# Side-chain swaps in a minibinder for RNA pyrophosphohydrolase

The binder covers a mixed surface on RNA pyrophosphohydrolase from Acetobacteraceae. Leucine, proline and aromatic side chains form a nonpolar patch, while neighboring helices, strands and loops present both positive and negative charges.

Target sequence: MPDLPYRRNVGAALFNADGRVLVARRADVARDAWQLPQGGLDEGEDPRIAVLRELREEIGTDHAEIIGEVGEWLNYDLPPELLGKALRGRYRGQTQKWFALRFLGDDSEIRLDLDPHPEFNAWRWAELAELPEIVVAFRRPIYRRLAEEFARFAQGA

Starting binder, a helical design of 79 residues: MEKLLELAERQAEREPLVNVVEAIAKVEEGEFKIVLLMHLVDDIPDTMKEEDDPEIKEKYKEFAREVYKEIERIRRELQ

The two are predicted to dock like this:
């Protein structure tokens, strides 16, 4: 059990011209489950390619350019009660590569309904500093790190 | 929790999902059980992306909705 690998994942902090970041609400009926776009890596996939693919899949557009990244992969571990059970019993938790991106399109390009099984049902621009308070508690430490690492991008273009 | 187990047993990869639901069901009602349920539901969008069968995808969506209902039930009882 302690030797299970981490599941590899990418995440996107997508900034608009005002320095606000896109957050999206889970479509699976959680009322206040806001998060940044994120998803698993395909086998052998470059994280920089994967983060654009996730934006296209989840919010309908990859009209963005990478402007920064957290220098290390950020981990969260499953609670001991879930080891060997959650994440199909294959993983000890997730390891995430986080990118900051500049949105280059219009808000009208953001479409949550292009995928027949959309992950999100609402989106909005939020202040970067507010992210730790709007996400689920177990993701909060990572989102605090993102607010610190990407603060320079929150000041507008 | 009983509804979640029923739904888990109907999934294509039922054994891992049944195992995690049973583990959570043993935990006493409270904030920690909510944390475990949030971990459970967190993986579902990625799992659905790997699934090709639209009927199986819909079963995952139903399962996720029931997880959130269970979280809300526990939250109401803690207040």
């Amino acid at each position: 059990m302690p030797d299970l690998p981490y599941r590899r994942n990418v995440g996107a902090a997508l900034f608009n011209a005002d320095g606000r970041v896109l957050v999206a609400r889970r479509a699976d009926v959680a009322r206040d489950a806001w998060q940044l776009p994120q998803g698993g890596l395909d086998e052998g996939e470059d994280p920089r390619i994967a983060v654009l693919r996730e934006l296209r899949e989840e919010i309908g557009t990859d009209h963005a350019e990478i402007i920064g990244e957290v220098g290390e992969w950020l981990n969260y571990d499953l609670p001991p009660e879930l080891l060997g059970k959650a994440l199909r019993g294959r993983y000890r938790g997730q390891t995430q590569k986080w990118f900051a991106l500049r949105f280059l399109g219009d808000d009208s390009e953001i479409r949550l309904d292009l995928d027949p099984h959309p992950e999100f049902n609402a989106w909005r621009w939020a202040e970067l500093a507010e992210l730790p308070e709007i996400v689920v508690a177990f993701r909060r430490p990572i989102y605090r790190r993102l607010a610190e690492e990407f603060a320079r991008f929150a000041q507008g273009a | 929790m009983e509804k979640l187990l029923e739904l888990a047993e109907r999934q294509a990869e039922r054994e891992p999902l049944v195992n995690v639901v049973e583990a959570i069901a043993k935990v006493e009602e409270g904030e920690f059980k909510i944390v475990l349920l949030m971990h459970l539901v967190d993986d579902i969008p990625d799992t659905m992306k790997e699934e090709d069968d639209p009927e199986i995808k819909e079963k995952y969506k139903e399962f996720a909705r029931e997880v959130y209902k269970e979280i809300e039930r526990i939250r109401r009882e803690l207040q």

Every statement about binding comes from a calculation on a predicted structure, and nothing here is measured. Each mutant is made from the best design so far and compared with it.

## Mutant 1: F32R/T47F

Q: What does F32R/T47F, a pair of swaps in binder helix 3, do to the starting design?

A: It is predicted to strengthen binding greatly, and both swaps are kept. Binder F32 rests against target E81, whereas arginine forms a salt bridge with it. Binder T47 only grazes target R88, whereas phenylalanine lies against it. Elsewhere, binder D43 trades a salt bridge with target R7 for a hydrogen bond to the backbone of target L87. Charge pairing and fuller packing plausibly help, but their shares cannot be separated.

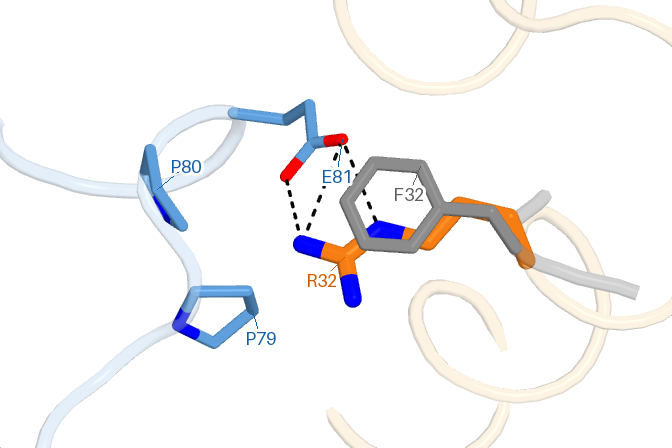
F32R beside target P79, P80 and E81, with the old side chain gray, the new one orange and target residues blue. Dashes in these pictures mark polar contacts in a single prediction; the description keeps to bonds found in a majority of the models.

## Mutant 2: M38F

Q: How does M38F, in binder helix 3, fare?

A: Predicted binding is stronger, and the swap carries forward. In the best design so far, methionine contacts target F138; phenylalanine reaches target V136 as well. A broad, rigid ring probably covers these nonpolar side chains more steadily.

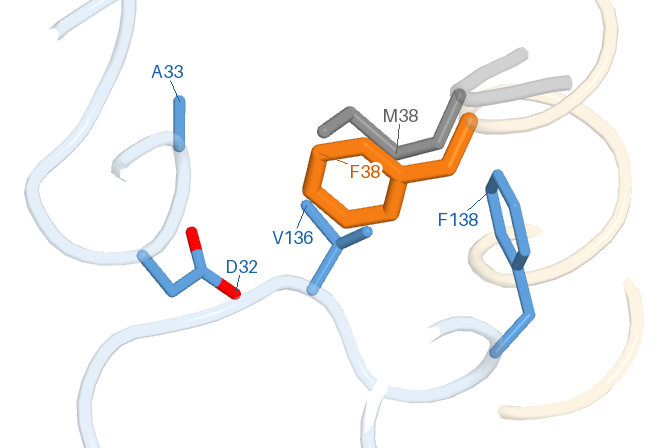
M38F with target V136 and F138.

## Mutant 3: E13Q/A23Y

Q: What follows from E13Q/A23Y, in a binder loop and helix 2?

A: Predicted binding is much weaker, so neither swap stays. Glutamine gives up the salt bridge from binder E13 to target R88. Tyrosine keeps alanine's contact with target K85 and reaches target E81, but binder V20 loses target A86 and binder L36 loses target E81. The large ring may disturb nearby packing, though the pair leaves the cause uncertain.

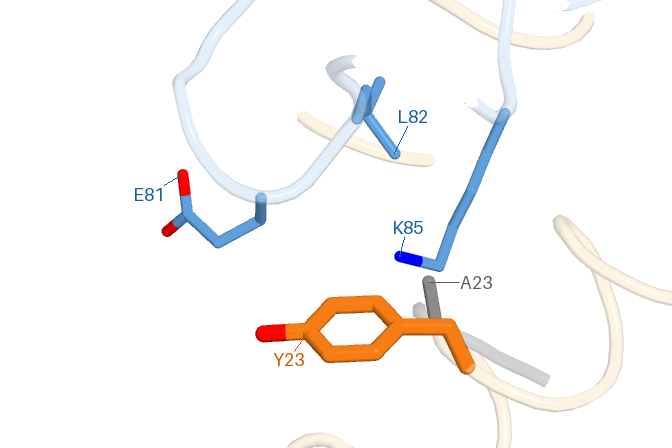
A23Y near target E81, L82 and K85.

## Mutant 4: Y68L

Q: Does Y68L, in binder helix 4, make a difference?

A: Predicted binding is about the same, and tyrosine stays. Leucine preserves the contact with target V29 and adds target A27, suggesting that a smaller nonpolar group can serve against this loop.

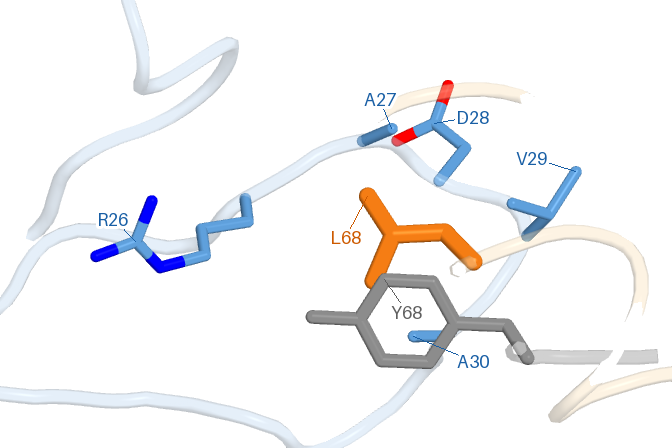
Y68L alongside target residues R26 through A30.

## Mutant 5: L36K

Q: L36K places a positive charge in binder helix 3. What is the result?

A: It is predicted to weaken binding sharply and is discarded. Leucine nestles among target P79, E81 and L82; with lysine, the binder cannot be placed reliably. Although E81 offers an opposite charge, burying lysine beside proline and leucine probably costs too much.

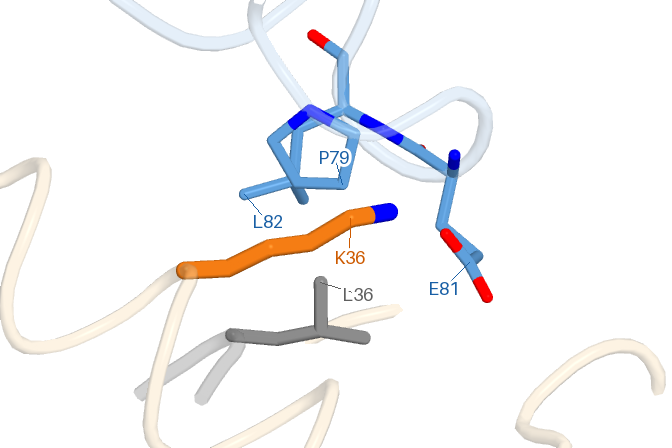
L36K laid onto the earlier design's pose, with target P79, E81 and L82.

## Mutant 6: I24W

Q: What happens with I24W, in binder helix 2?

A: Predicted binding is far weaker, and isoleucine remains. It contacts target L82, while the tryptophan mutant yields no trustworthy arrangement of the complex. Both side chains are hydrophobic, so excess bulk is a reasonable guess at the cause.

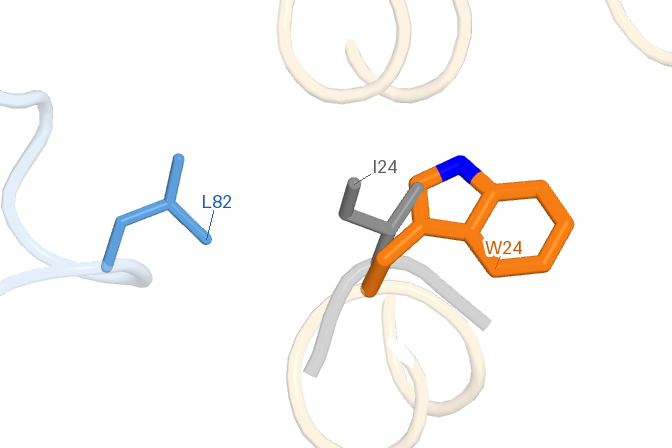
I24W next to target L82.

## Mutant 7: F38E/P45Y

Q: How does binding respond to F38E/P45Y, both in binder helix 3?

A: The pair is predicted to strengthen binding and becomes part of the best design so far. Tyrosine retains proline's contacts with target R26 and E119 and adds hydrogen bonding to target D28, including its backbone. Glutamate still lies against target V136 and F138. Binder K61 also gains a salt bridge to target D28, while binder V41 loses its backbone hydrogen bond to target R26. The new bonds and the removal of a helical proline may explain the gain, but neither swap is tested alone.

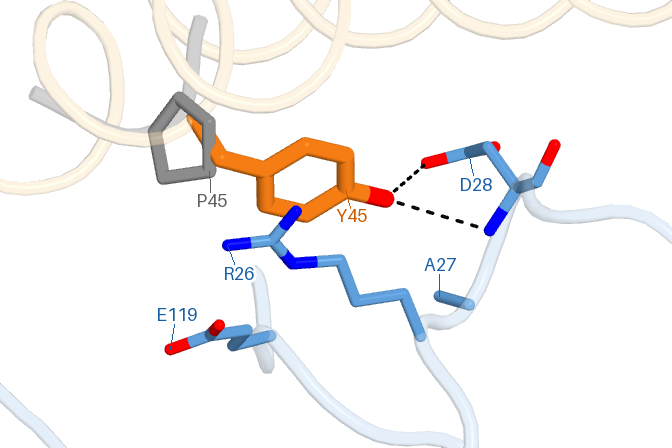
P45Y among target R26, A27, D28 and E119.

## Mutant 8: D43G

Q: D43G removes a side chain from binder helix 3. What is the effect?

A: Predicted binding is weaker, so aspartate is retained. It touches target A86 and hydrogen bonds to the backbone of target L87, whereas glycine makes no lasting contact. Losing that bond probably matters, and glycine may also loosen the helix.

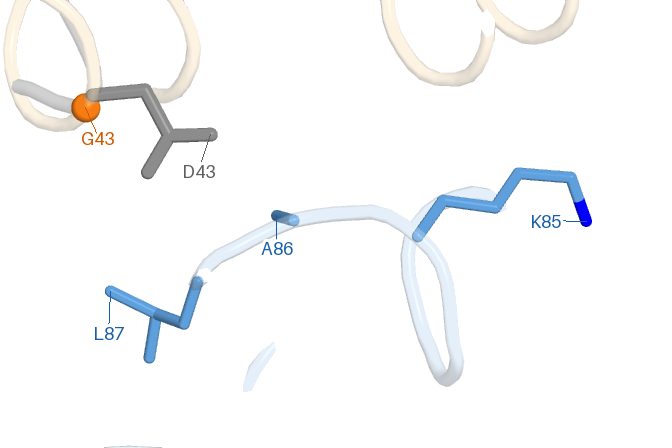
D43G beside target K85, A86 and L87.

## Mutant 9: F47H/A64L

Q: What comes of F47H/A64L, in binder helices 3 and 4?

A: Predicted binding hardly changes, and the pair is set aside. Histidine lies against target R88 as phenylalanine does and adds a hydrogen bond, so either ring seems to suit the flat end of arginine. At binder position 64, leucine only skims target D28, as alanine does.

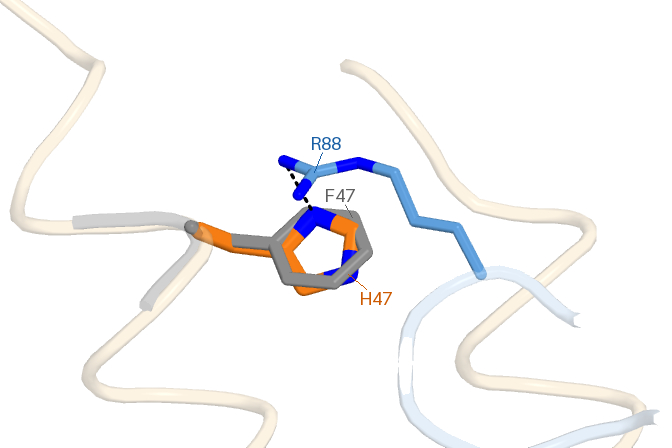
F47H with target R88.

## Mutant 10: H39G/F47D

Q: How does H39G/F47D, in binder helix 3, compare?

A: It is predicted to weaken binding greatly and is dropped. Binder H39 sits among target Y76, P79, L82 and F138, while glycine manages only a faint touch of F138. Aspartate replaces ring packing with a salt bridge to target R88, and binder D43 loses its hold on target A86 and L87. Vacating the nonpolar pocket is a likely cost, although F47D may contribute.

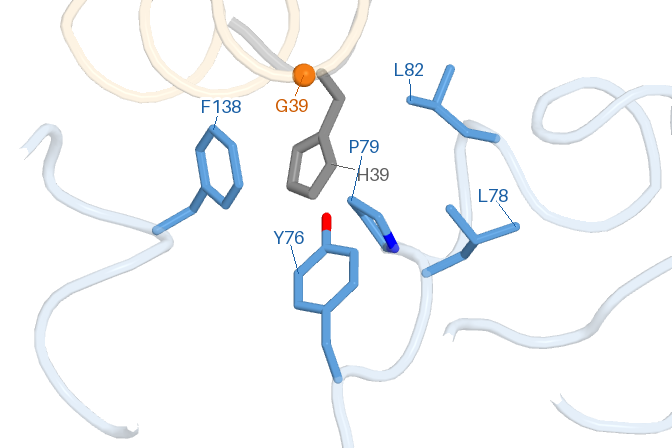
H39G amid target Y76, L78, P79, L82 and F138.

## Mutant 11: K49R/P54I

Q: What does K49R/P54I, in binder helices 3 and 4, do?

A: It leaves predicted binding roughly level, and neither swap is adopted. Binder K49 pairs with target E58 and E119, while arginine pairs only with E119. Isoleucine leans on target H117 in place of the backbone hydrogen bond made by binder P54. These details appear adjustable, unless opposing effects cancel.

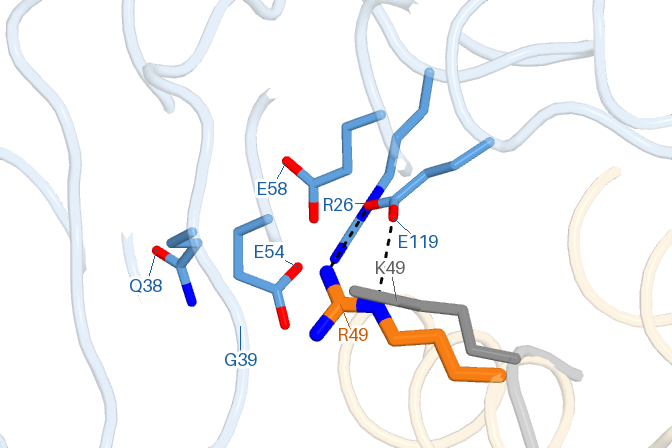
K49R near target E54, E58 and E119.

## Mutant 12: D42E

Q: D42E lengthens an acidic side chain in binder helix 3. How does it fare?

A: Predicted binding is essentially unchanged, and aspartate stays. Both acids form salt bridges with target R26 and R139. Glutamate also touches target F138, while binder I24 loses contact with target L82. Preserving the charge seems to be enough at either length.

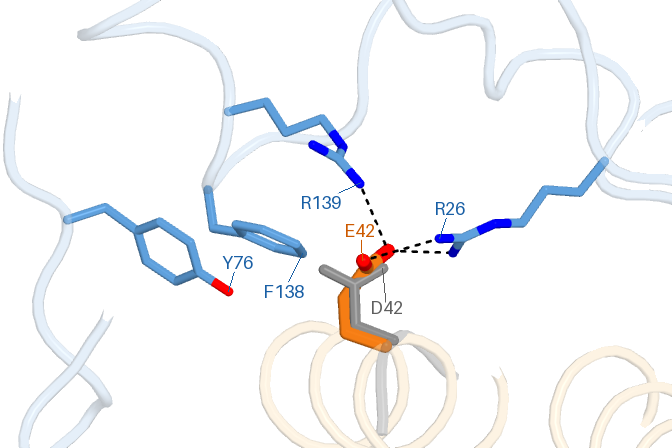
D42E with target R26, Y76, F138 and R139.

## Mutant 13: V20G

Q: What is the effect of V20G, in binder helix 2?

A: This swap is predicted to weaken binding and is not kept. Valine rests on target K85 and A86, whereas glycine just brushes target L82 and K85. Lost packing and a more flexible helix are both plausible causes.

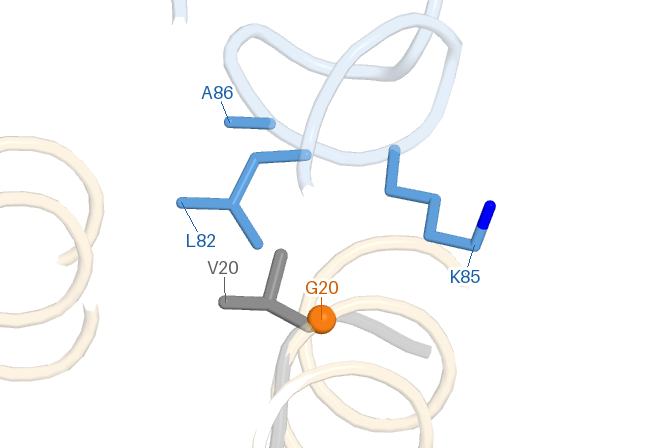
V20G opposite target L82, K85 and A86.

## Mutant 14: E13S/R32M

Q: E13S/R32M removes charges from a binder loop and helix 3. What follows?

A: Predicted binding stays about the same, and the best design so far stands. Serine loses the salt bridge to target R88, and methionine loses the one to target E81, so neither bridge appears essential. This points toward A23Y as the problem in mutant 3 and cautions against crediting the E81 bridge for mutant 1, without settling either case.

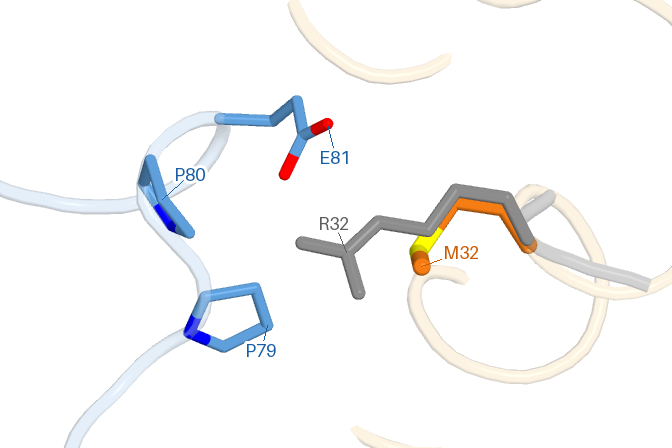
R32M beside target P79, P80 and E81.

## Mutant 15: H39Y/Y68L

Q: What happens with H39Y/Y68L, in binder helices 3 and 4?

A: There is little change in predicted binding, and the pair is not carried forward. Tyrosine keeps histidine's pocket contacts and adds target L78. Leucine touches target D28 and V29 instead of V29 and A30. Since Y68L alone is neutral in an earlier background, the pocket probably accepts either ring at binder position 39.

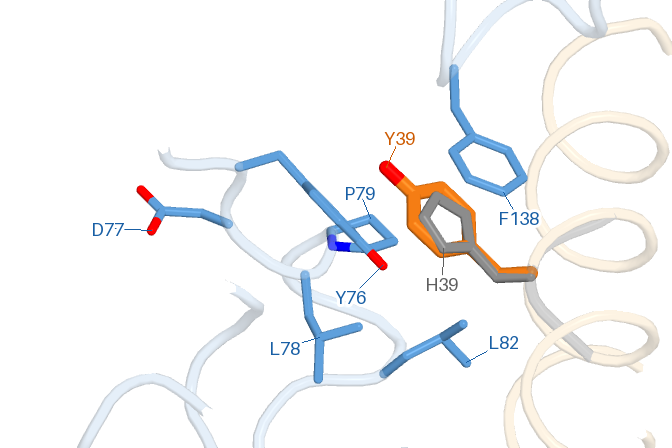
H39Y among target Y76, L78, P79, L82 and F138.

## Mutant 16: Y68M

Q: How does Y68M, in binder helix 4, compare?

A: Predicted binding is similar, so tyrosine remains. Methionine holds on to target V29 but not A30, and binder K61 loses its salt bridge to target D28. Tyrosine, leucine and methionine all reach V29, which may be why they are interchangeable.

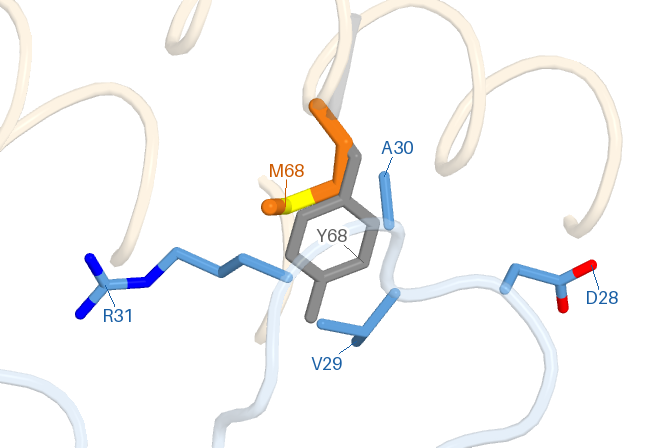
Y68M alongside target D28, V29, A30 and R31.

## Mutant 17: D43F/P54K

Q: What results from D43F/P54K, in binder helices 3 and 4?

A: Predicted binding is much weaker, and both swaps are rejected. Phenylalanine contacts target L78, L82, A86 and L87, but lacks aspartate's hydrogen bond to the L87 backbone. Lysine touches target H117 without proline's backbone hydrogen bond. Extra nonpolar contact apparently fails to make up for lost polar bonding, though either swap could be responsible.

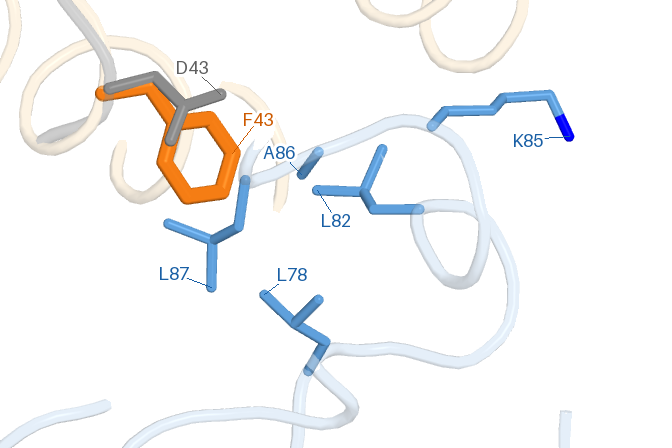
D43F with target L78, L82, K85, A86 and L87.

## Mutant 18: D43M

Q: What does D43M, in binder helix 3, do on its own?

A: It is predicted to weaken binding severely, and aspartate stays. Methionine still touches target A86, but the bond to the target L87 backbone disappears, and binder E13 no longer lies against target R88. Every replacement tried for binder D43 loses this bond, making it the likely common cause. Added bulk may explain why methionine fares worse than glycine.

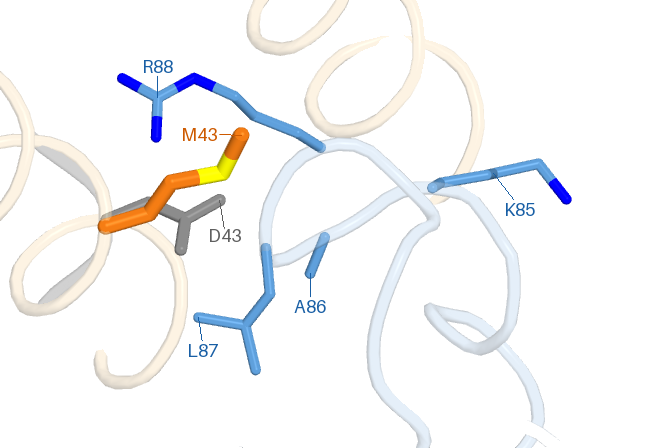
D43M near target K85, A86, L87 and R88.

## What this target wants from a binder

The best design overall is mutant 7. It differs from the start by F32R/M38E/P45Y/T47F, and its predicted binding is much stronger, with a confidently modelled interface.

Final sequence: MEKLLELAERQAEREPLVNVVEAIAKVEEGERKIVLLEHLVDDIYDFMKEEDDPEIKEKYKEFAREVYKEIERIRRELQ

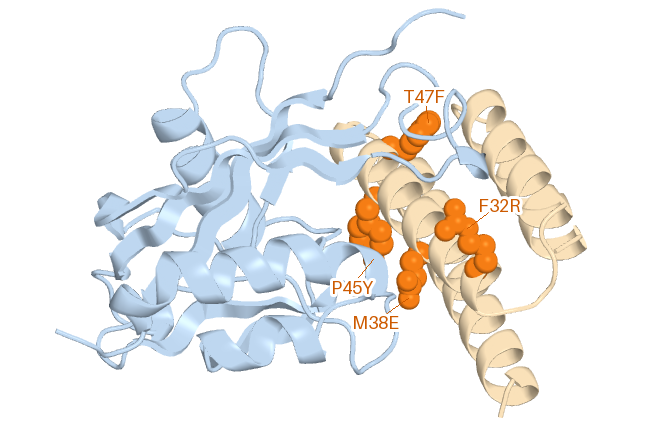
The whole final complex, with the target pale blue, the binder pale orange and side chains that differ from the start as orange spheres.

The predictions favor snug packing around target P79, L82 and A86, supplied by moderately sized hydrophobic residues at binder V20, I24 and L36. They favor a ring, histidine or tyrosine, at binder position 39 and aspartate at binder position 43 to bond with the target L87 backbone.

Paired swaps give less direct support to binder Y45, which bonds to target D28, and to phenylalanine or histidine at binder position 47 against target R88. At binder position 38, phenylalanine outranks methionine, while glutamate is tested only alongside P45Y. Either acid suits binder position 42, facing target R26 and R139. Binder positions 13, 32, 49, 54, 64 and 68 each tolerate at least one alternative.

The predictions argue against lysine at binder position 36, tryptophan at 24, glycine at 20, and glycine or large nonpolar groups at 43. Tyrosine at 23 and glycine at 39 are also suspect, though each is seen only in a pair. A side chain that touches more of the target does not necessarily improve predicted binding: its size and chemistry must fit the site.